Designing a minibinder for 30S ribosomal protein S13

The binder covers a mostly helical surface of 30S ribosomal protein S13, where nonpolar side chains lie among glutamates and short stretches of loop.

Target sequence: MEEKNLPPTRTPEQRREAMAKAIHTRRERAAFKAACKAGNIPPETAIEAPIAARLRVEEFARSFPGIGPVTAQKIVEACHVRDGRRVSSLGYMQGPRLVDAIKGCMTTKEDGQ

Starting binder, 94 residues: SDKLLKKKLAKFFKKVLKEDPSVKTFKQGPPIELLFVMLVISLAIVKQVAKHSAKKAKRYAKELVKIGKEGASKKNAGEVAAVMRIIRRVAAAQ

The two are predicted to dock like this:
């Protein structure tokens, strides 16, 4: 028996609660990203929100006005962030650099807001 | 139930938009009505106001902390407290 340790089996109630929590978390993340995209949350504030911590850095950067997937990837590369890293894993200098890079790309798209 | 807290926050946002023209960057289409987003917007307001008026930022932070105390429910109290702690720190740094 080589595969001897299966994950602990949850009760039906525990499984239902875990699924419900996962759905709520996904909805909250989507709403947060939509608020960022609408321009309601600036990147310097967004990066401090607890929900931002688990977003991938590319996903975070792409959430702001005028920043699509190509620009977001360029921002990630310019900040020396490896693919797939999450906002919570950024070094103390990478976070501010990311915010500055995002802000630079936003202002080239909107003259007066 | 998030309803009371959301109502208090919406009233606060309307007040801020009238009192501080620098907050114009939060011009709204339909309001984002998830409590979680409204709490982050509250933080954004305090940070933006702090750039030009430490006094006003501190007043808004006090109002927000009071709103959180009066409007939070058992279910959302932890989330509200976490954001209010950040708001207090931002205001205290002024």
């Amino acid at each position: 028996m080589e595969e001897k340790n299966l994950p602990p089996t949850r009760t039906p109630e525990q499984r239902r609660e875990a699924m419900a929590k996962a759905i709520h978390t996904r909805r909250e993340r989507a709403a947060f990203k939509a608020a960022c995209k609408a321009g309601n949350i600036p990147p310097e504030t967004a990066i401090e929100a607890p929900i931002a911590a688990r977003l991938r850095v590319e996903e975070f950067a792409r959430s702001f006005p005028g920043i699509g997937p190509v620009t977001a990837q360029k921002i990630v590369e310019a900040c020396h962030v490896r693919d797939g890293r999450r906002v919570s894993s950024l070094g103390y200098m990478q976070g501010p650099r990311l915010v500055d890079a995002i802000k630079g790309c936003m202002t080239t798209k909107e003259d007066g807001q | 139930s998030d309803k009371l807290l959301k109502k208090k926050l919406a009233k606060f946002f309307k007040k801020v938009l009238k009192e501080d023209p620098s907050v114009k960057t939060f011009k709204q289409g339909p309001p984002i009505e998830l409590l979680f987003v409204m709490l982050v917007i509250s933080l954004a307001i305090v940070k933006q106001v702090a750039k030009h008026s430490a006094k006003k930022a501190k007043r808004y932070a006090k109002e927000l902390v009071k709103i959180g105390k009066e409007g939070a429910s058992k279910k959302n109290a932890g989330e509200v407290a976490a954001v209010m702690r950040i708001i207090r720190r931002v205001a205290a740094a002024q």

All structures here are computed rather than measured, as is every verdict on whether a replacement strengthens binding, weakens it or leaves it alone. Each mutant is made from, and compared with, the best design so far, called the parent sequence.

The V40A mutant shows far better predicted binding and becomes the parent sequence. With Val40 in its second helix, the starting binder has no reliable placement on the target, whereas Ala40 settles against target Phe32. The likely reason is that a methyl group lets the helix approach the ring where branched valine cannot.

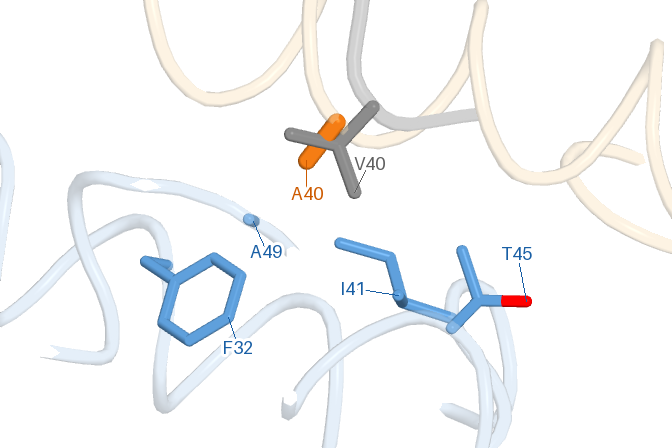
V40A beside target Phe32, Ile41, Thr45 and Ala49, with the old side chain gray, the new one orange and target residues blue. The close-ups each come from a single predicted structure, whose polar contacts are dashed; some don't hold up in repeat predictions, and the text doesn't count them.

Against the parent sequence, the F36D mutant loses heavily on predicted affinity. Binder Phe36, also in the second helix, lies against target Glu28 and Ile51 and hydrogen bonds to Glu28 through its backbone. Aspartate gains a salt bridge to target Arg54, but loses that hydrogen bond and brings a negative charge close to Glu28, which probably outweighs the gain.

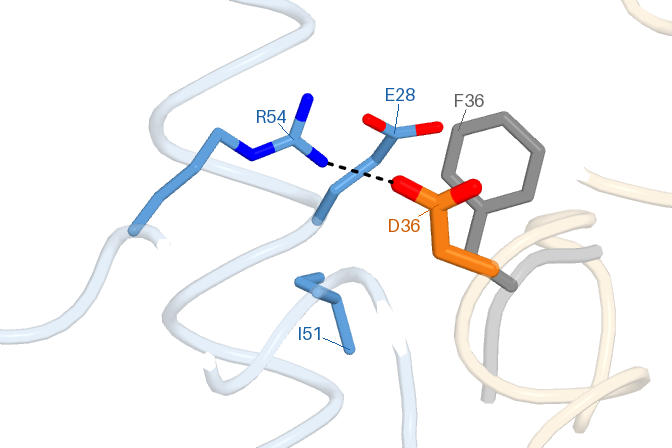
F36D with target Glu28, Ile51 and Arg54.

A44S with I86K: a much worse binder in the prediction. In the parent, Ala44 in the second helix grazes target Asn40, Pro42 and Thr45, while Ile86 in the fourth rests on target Glu48. The mutant cannot be placed with confidence, and neither polar replacement can be blamed alone.

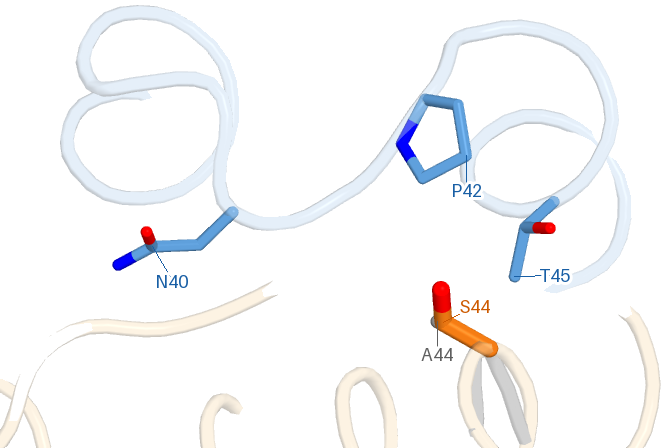
A44S laid onto the parent's pose, near target Asn40, Pro42 and Thr45.

After A44L, the binder is expected to show a large loss in affinity relative to the parent sequence. Alanine only brushes the target here, yet with leucine no dependable complex forms in the model, suggesting little room for extra bulk.

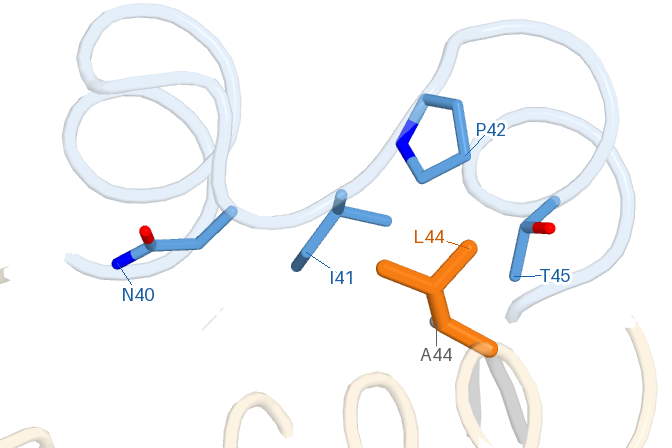
A44L laid onto the parent's pose, near target Asn40, Ile41, Pro42 and Thr45.

The I32E mutant shows essentially unchanged predicted binding and is not kept. Neither side chain at this binder loop position holds a lasting contact with the target, which may be why the added charge is tolerated.

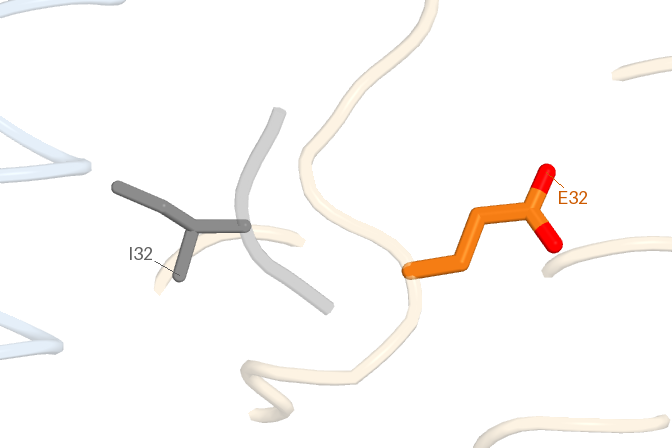
I32E, with the parent laid onto the mutant's pose and no target residue near enough to draw.

Against the parent sequence, the I86R mutant loses badly on computed affinity. Isoleucine's packing against target Glu48 gives way to an uncertain binding mode. Arginine might seem a natural partner for glutamate, but a nearby opposite charge does not guarantee a useful pairing.

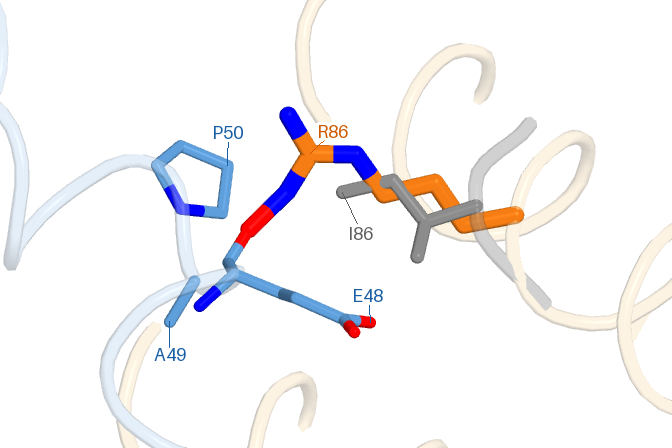
I86R with target Glu48, Ala49 and Pro50.

E79M: a far weaker binder, as modelled. Glu79, in the binder's fourth helix, sits against target Pro50 and forms a salt bridge with target Arg54. Methionine cannot supply that charge, which may explain why the mutant finds no settled position.

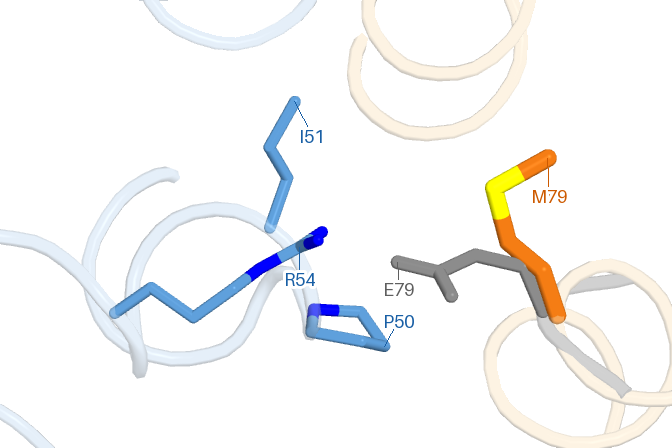
E79M laid onto the parent's pose, near target Pro50, Ile51 and Arg54.

After F36S, the binder is predicted to show a large gain in affinity, and the replacement is carried forward. Serine keeps phenylalanine's contact with target Ile51 and hydrogen bonds to target Glu28 through its side chain. A small, neutral hydrogen bond donor appears to suit this carboxylate better than an aromatic ring or another acid.

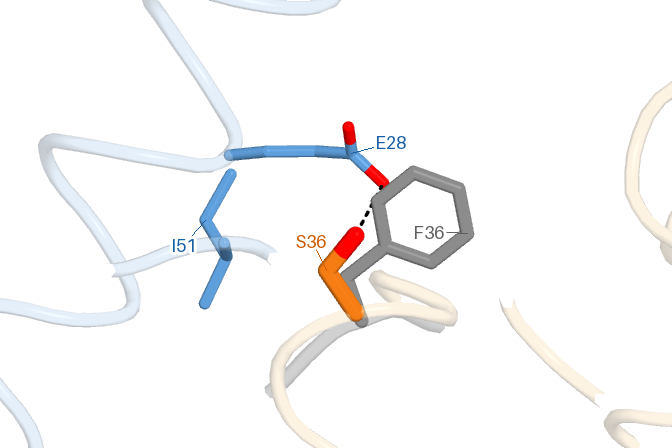
F36S with target Glu28 and Ile51.

The mutant combining S36W and K47F shows much poorer predicted binding. Tryptophan removes the hydroxyl that binds target Glu28. Further along the second helix, phenylalanine replaces a lysine that hydrogen bonds to the backbone of target Glu44 and forms a salt bridge with target Glu48. No reliable complex emerges, and either replacement could be responsible.

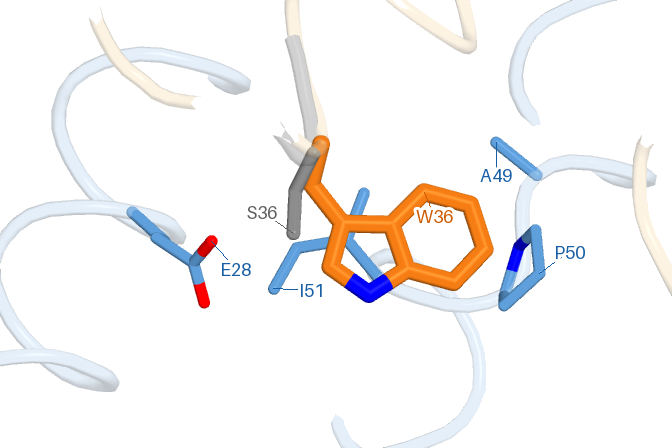
S36W laid onto the parent's pose, near target Glu28, Ala49, Pro50 and Ile51.

Against the parent sequence, the L34S and K75D mutant wins on predicted affinity, and both loop replacements are kept. Binder Leu34 leans on target Arg27 and Glu28, whereas Ser34 hydrogen bonds to Glu28, as the backbone of binder Leu35 now does too. Binder Val37 gains contact with target Ala35, and target Ile41 trades its packing with binder Ile41 for binder Ala40. Position 75 stays out of the interface before and after, so serine is the likelier cause, though it is not tested alone.

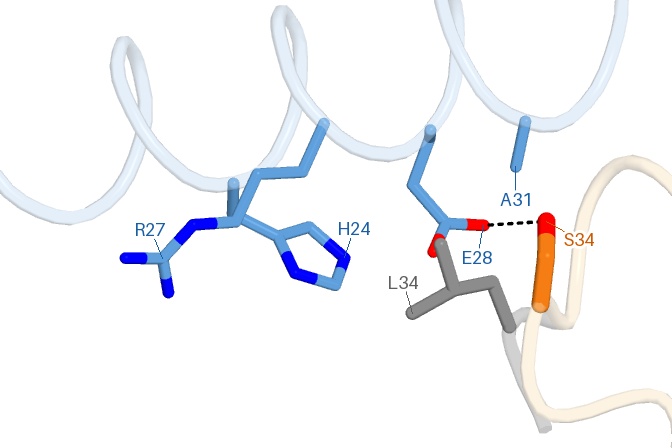
L34S with target His24, Arg27, Glu28 and Ala31.

S36R: a much worse binder by computation. Arginine forms a salt bridge with target Glu28, but the hydrogen bonds to that residue from binder positions 34, 35 and 36 disappear, along with the contact between binder Val37 and target Ala35. The long side chain seems to disrupt an arrangement worth more than the charge pair.

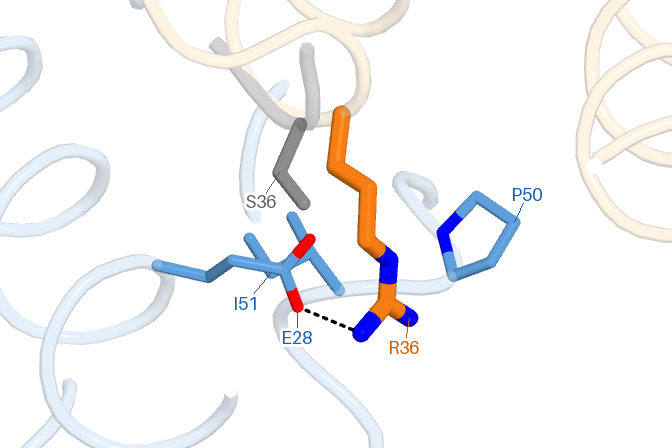
S36R with target Glu28, Pro50 and Ile51.

After F26L and A40Q, the binder is expected to lose affinity relative to the parent sequence. Binder loop residue 26 shifts from target Asn40 to Pro42, while Gln40 keeps alanine's contacts with target Phe32 and Ile41 and also reaches target Ala49. A larger, polar group may fit this nonpolar patch poorly, but the two replacements are not separated here.

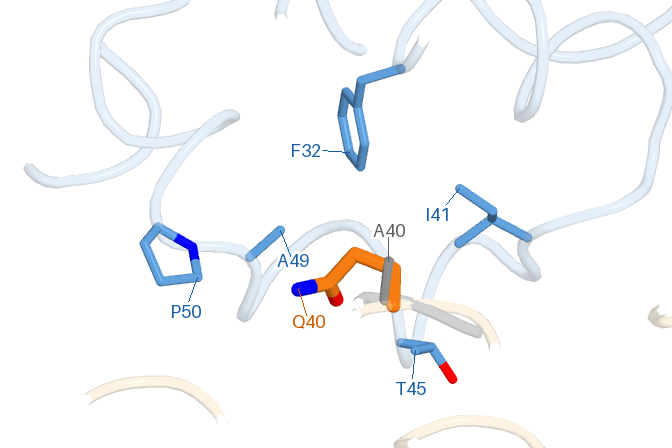
A40Q with target Phe32, Ile41, Thr45, Ala49 and Pro50.

The F26L and S42A mutant shows about the same predicted binding, and the parent stands. Binder residue 26 loses its hold on target Asn40, and residue 42, in the second helix, has no stable target contact in either form. That F26L is tolerated here points to A40Q as the cause of the preceding loss.

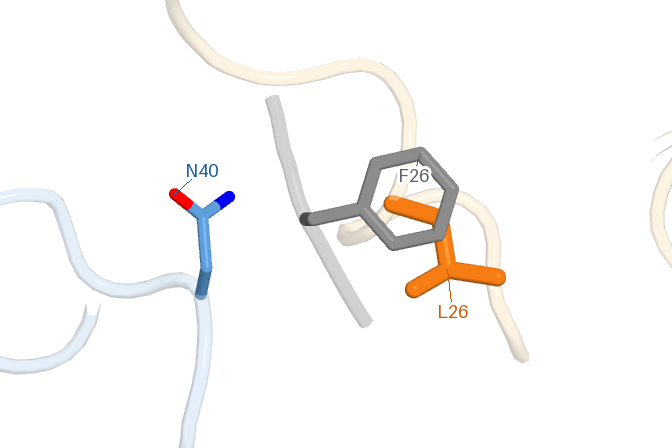
F26L with target Asn40.

Against the parent sequence, the D2N and T25S mutant ties on modelled affinity and is set aside. Asp2, in the binder's first helix, hydrogen bonds to target His24 but lies near the like charge of target Glu28. Asparagine gives up both bond and repulsion, which may cancel. Binder loop residue 25 loses a faint touch on target Asn40, and binder Ala82 leaves target Pro50, without evident cost.

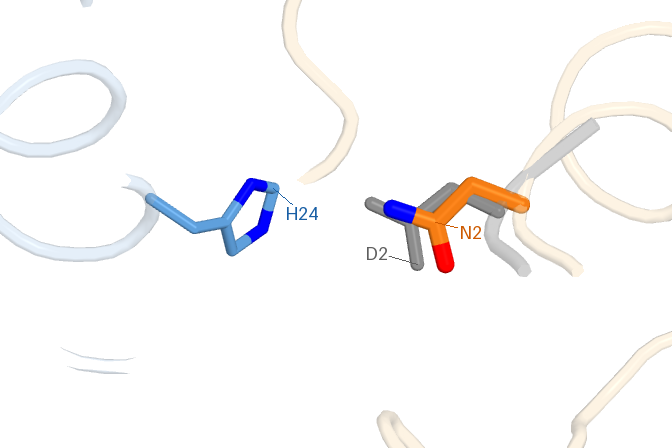
D2N with target His24.

K27A with A44S: no real change in predicted binding, and neither is kept. Binder loop residue 27 has no persistent target contact either way, and Ser44 rests on target Thr45 just as alanine does. In this parent, serine is apparently small enough to fit.

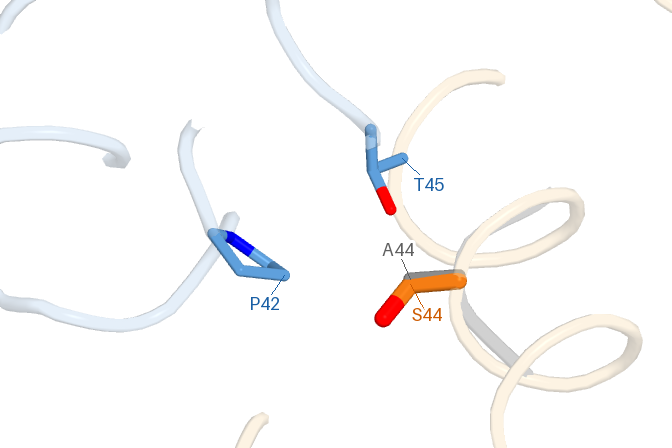
A44S with target Pro42 and Thr45.

After V37L, the binder is predicted to show a loss in affinity. Val37, in its second helix, nestles against target Ala31, Phe32 and Ala35, and leucine misses Phe32. Binder Lys47 picks up target Thr45, but binder Ala40, Ala44 and Ala82 lose target Ile41, Thr45 and Pro50, respectively, as though the longer side chain nudges the binder out of place.

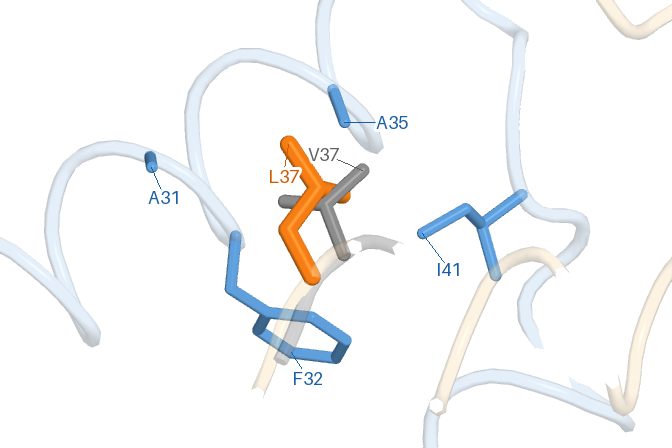
V37L with target Ala31, Phe32, Ala35 and Ile41.

The I41L mutant shows roughly unchanged computed binding and is not retained. Ile41 in the binder's second helix skims target Asn40 and Ile41, while leucine packs more firmly on Asn40. That extra contact brings no clear benefit.

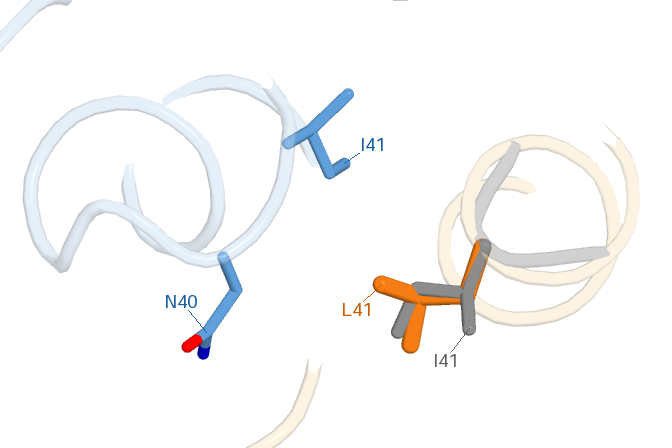
Binder replacement I41L with target Asn40 and Ile41.

Against the parent sequence, the T25S and I86K mutant ties on predicted affinity, so the parent stays. Lys86 lies against target Glu48 as isoleucine does, without a salt bridge. Binder residues 25 and 82 again slip from target Asn40 and Pro50. Both I86K and A44S are thus tolerated in separate mutants, although together they fare badly in an earlier parent. The improved interface may be more forgiving, or the combination may be at fault; the contacts do not say which.

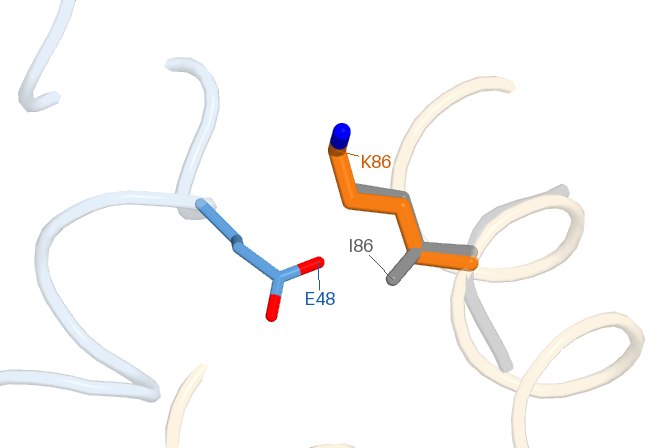
I86K with target Glu48.

A40H: a far worse binder in the model. Alanine fits against target Phe32 and Ile41, whereas histidine leaves the binder without a trustworthy placement. As with valine and glutamine, excess size is the probable cause.

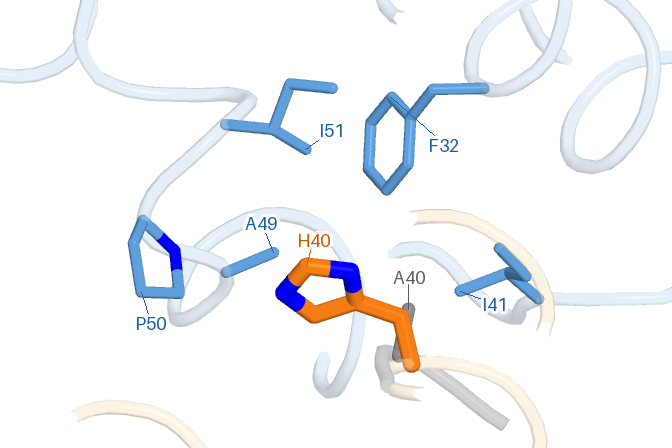
A40H laid onto the parent's pose, near target Phe32, Ile41, Ala49, Pro50 and Ile51.

The best design overall carries L34S, F36S, V40A and K75D. It has a confidently modelled interface and is predicted to bind far better than the starting binder.

Final sequence: SDKLLKKKLAKFFKKVLKEDPSVKTFKQGPPIESLSVMLAISLAIVKQVAKHSAKKAKRYAKELVKIGKEGASKDNAGEVAAVMRIIRRVAAAQ

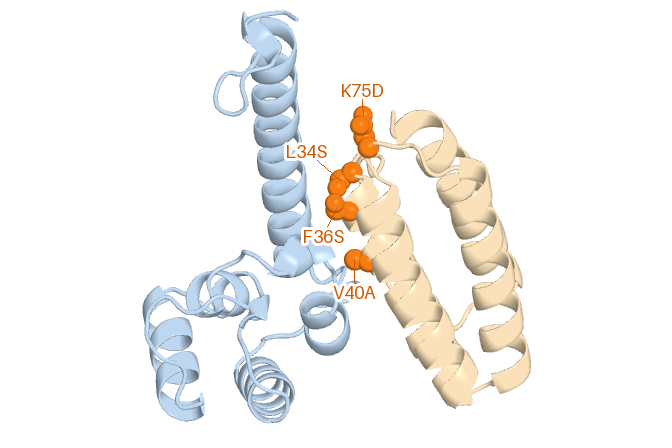
The final complex, with the target pale blue, the binder pale orange and side chains that differ from the start as orange spheres.

The predictions favor a binder whose second helix lies close to the target on small side chains: alanine at position 40 against target Phe32 and Ile41, valine at 37 against target Ala31, Phe32 and Ala35, and alanine or serine at 44 against target Thr45. Target Glu28 is best met by neutral hydrogen bond donors, here binder Ser34, Ser36 and the neighboring backbone. Binder Lys47 pairs with target Glu48, though its contribution is never isolated. In the binder's fourth helix, Glu79, Ala82 and Val83 cover target Pro50, and Ile86 meets target Glu48.

The predictions disfavor added bulk at binder positions 37, 40 and 44, an aromatic ring or either charge at 36, and methionine in place of Glu79. A positive charge at 86 is at best neutral. Binder positions 2, 25, 26, 27, 32, 41 and 42 appear to tolerate the replacements tried.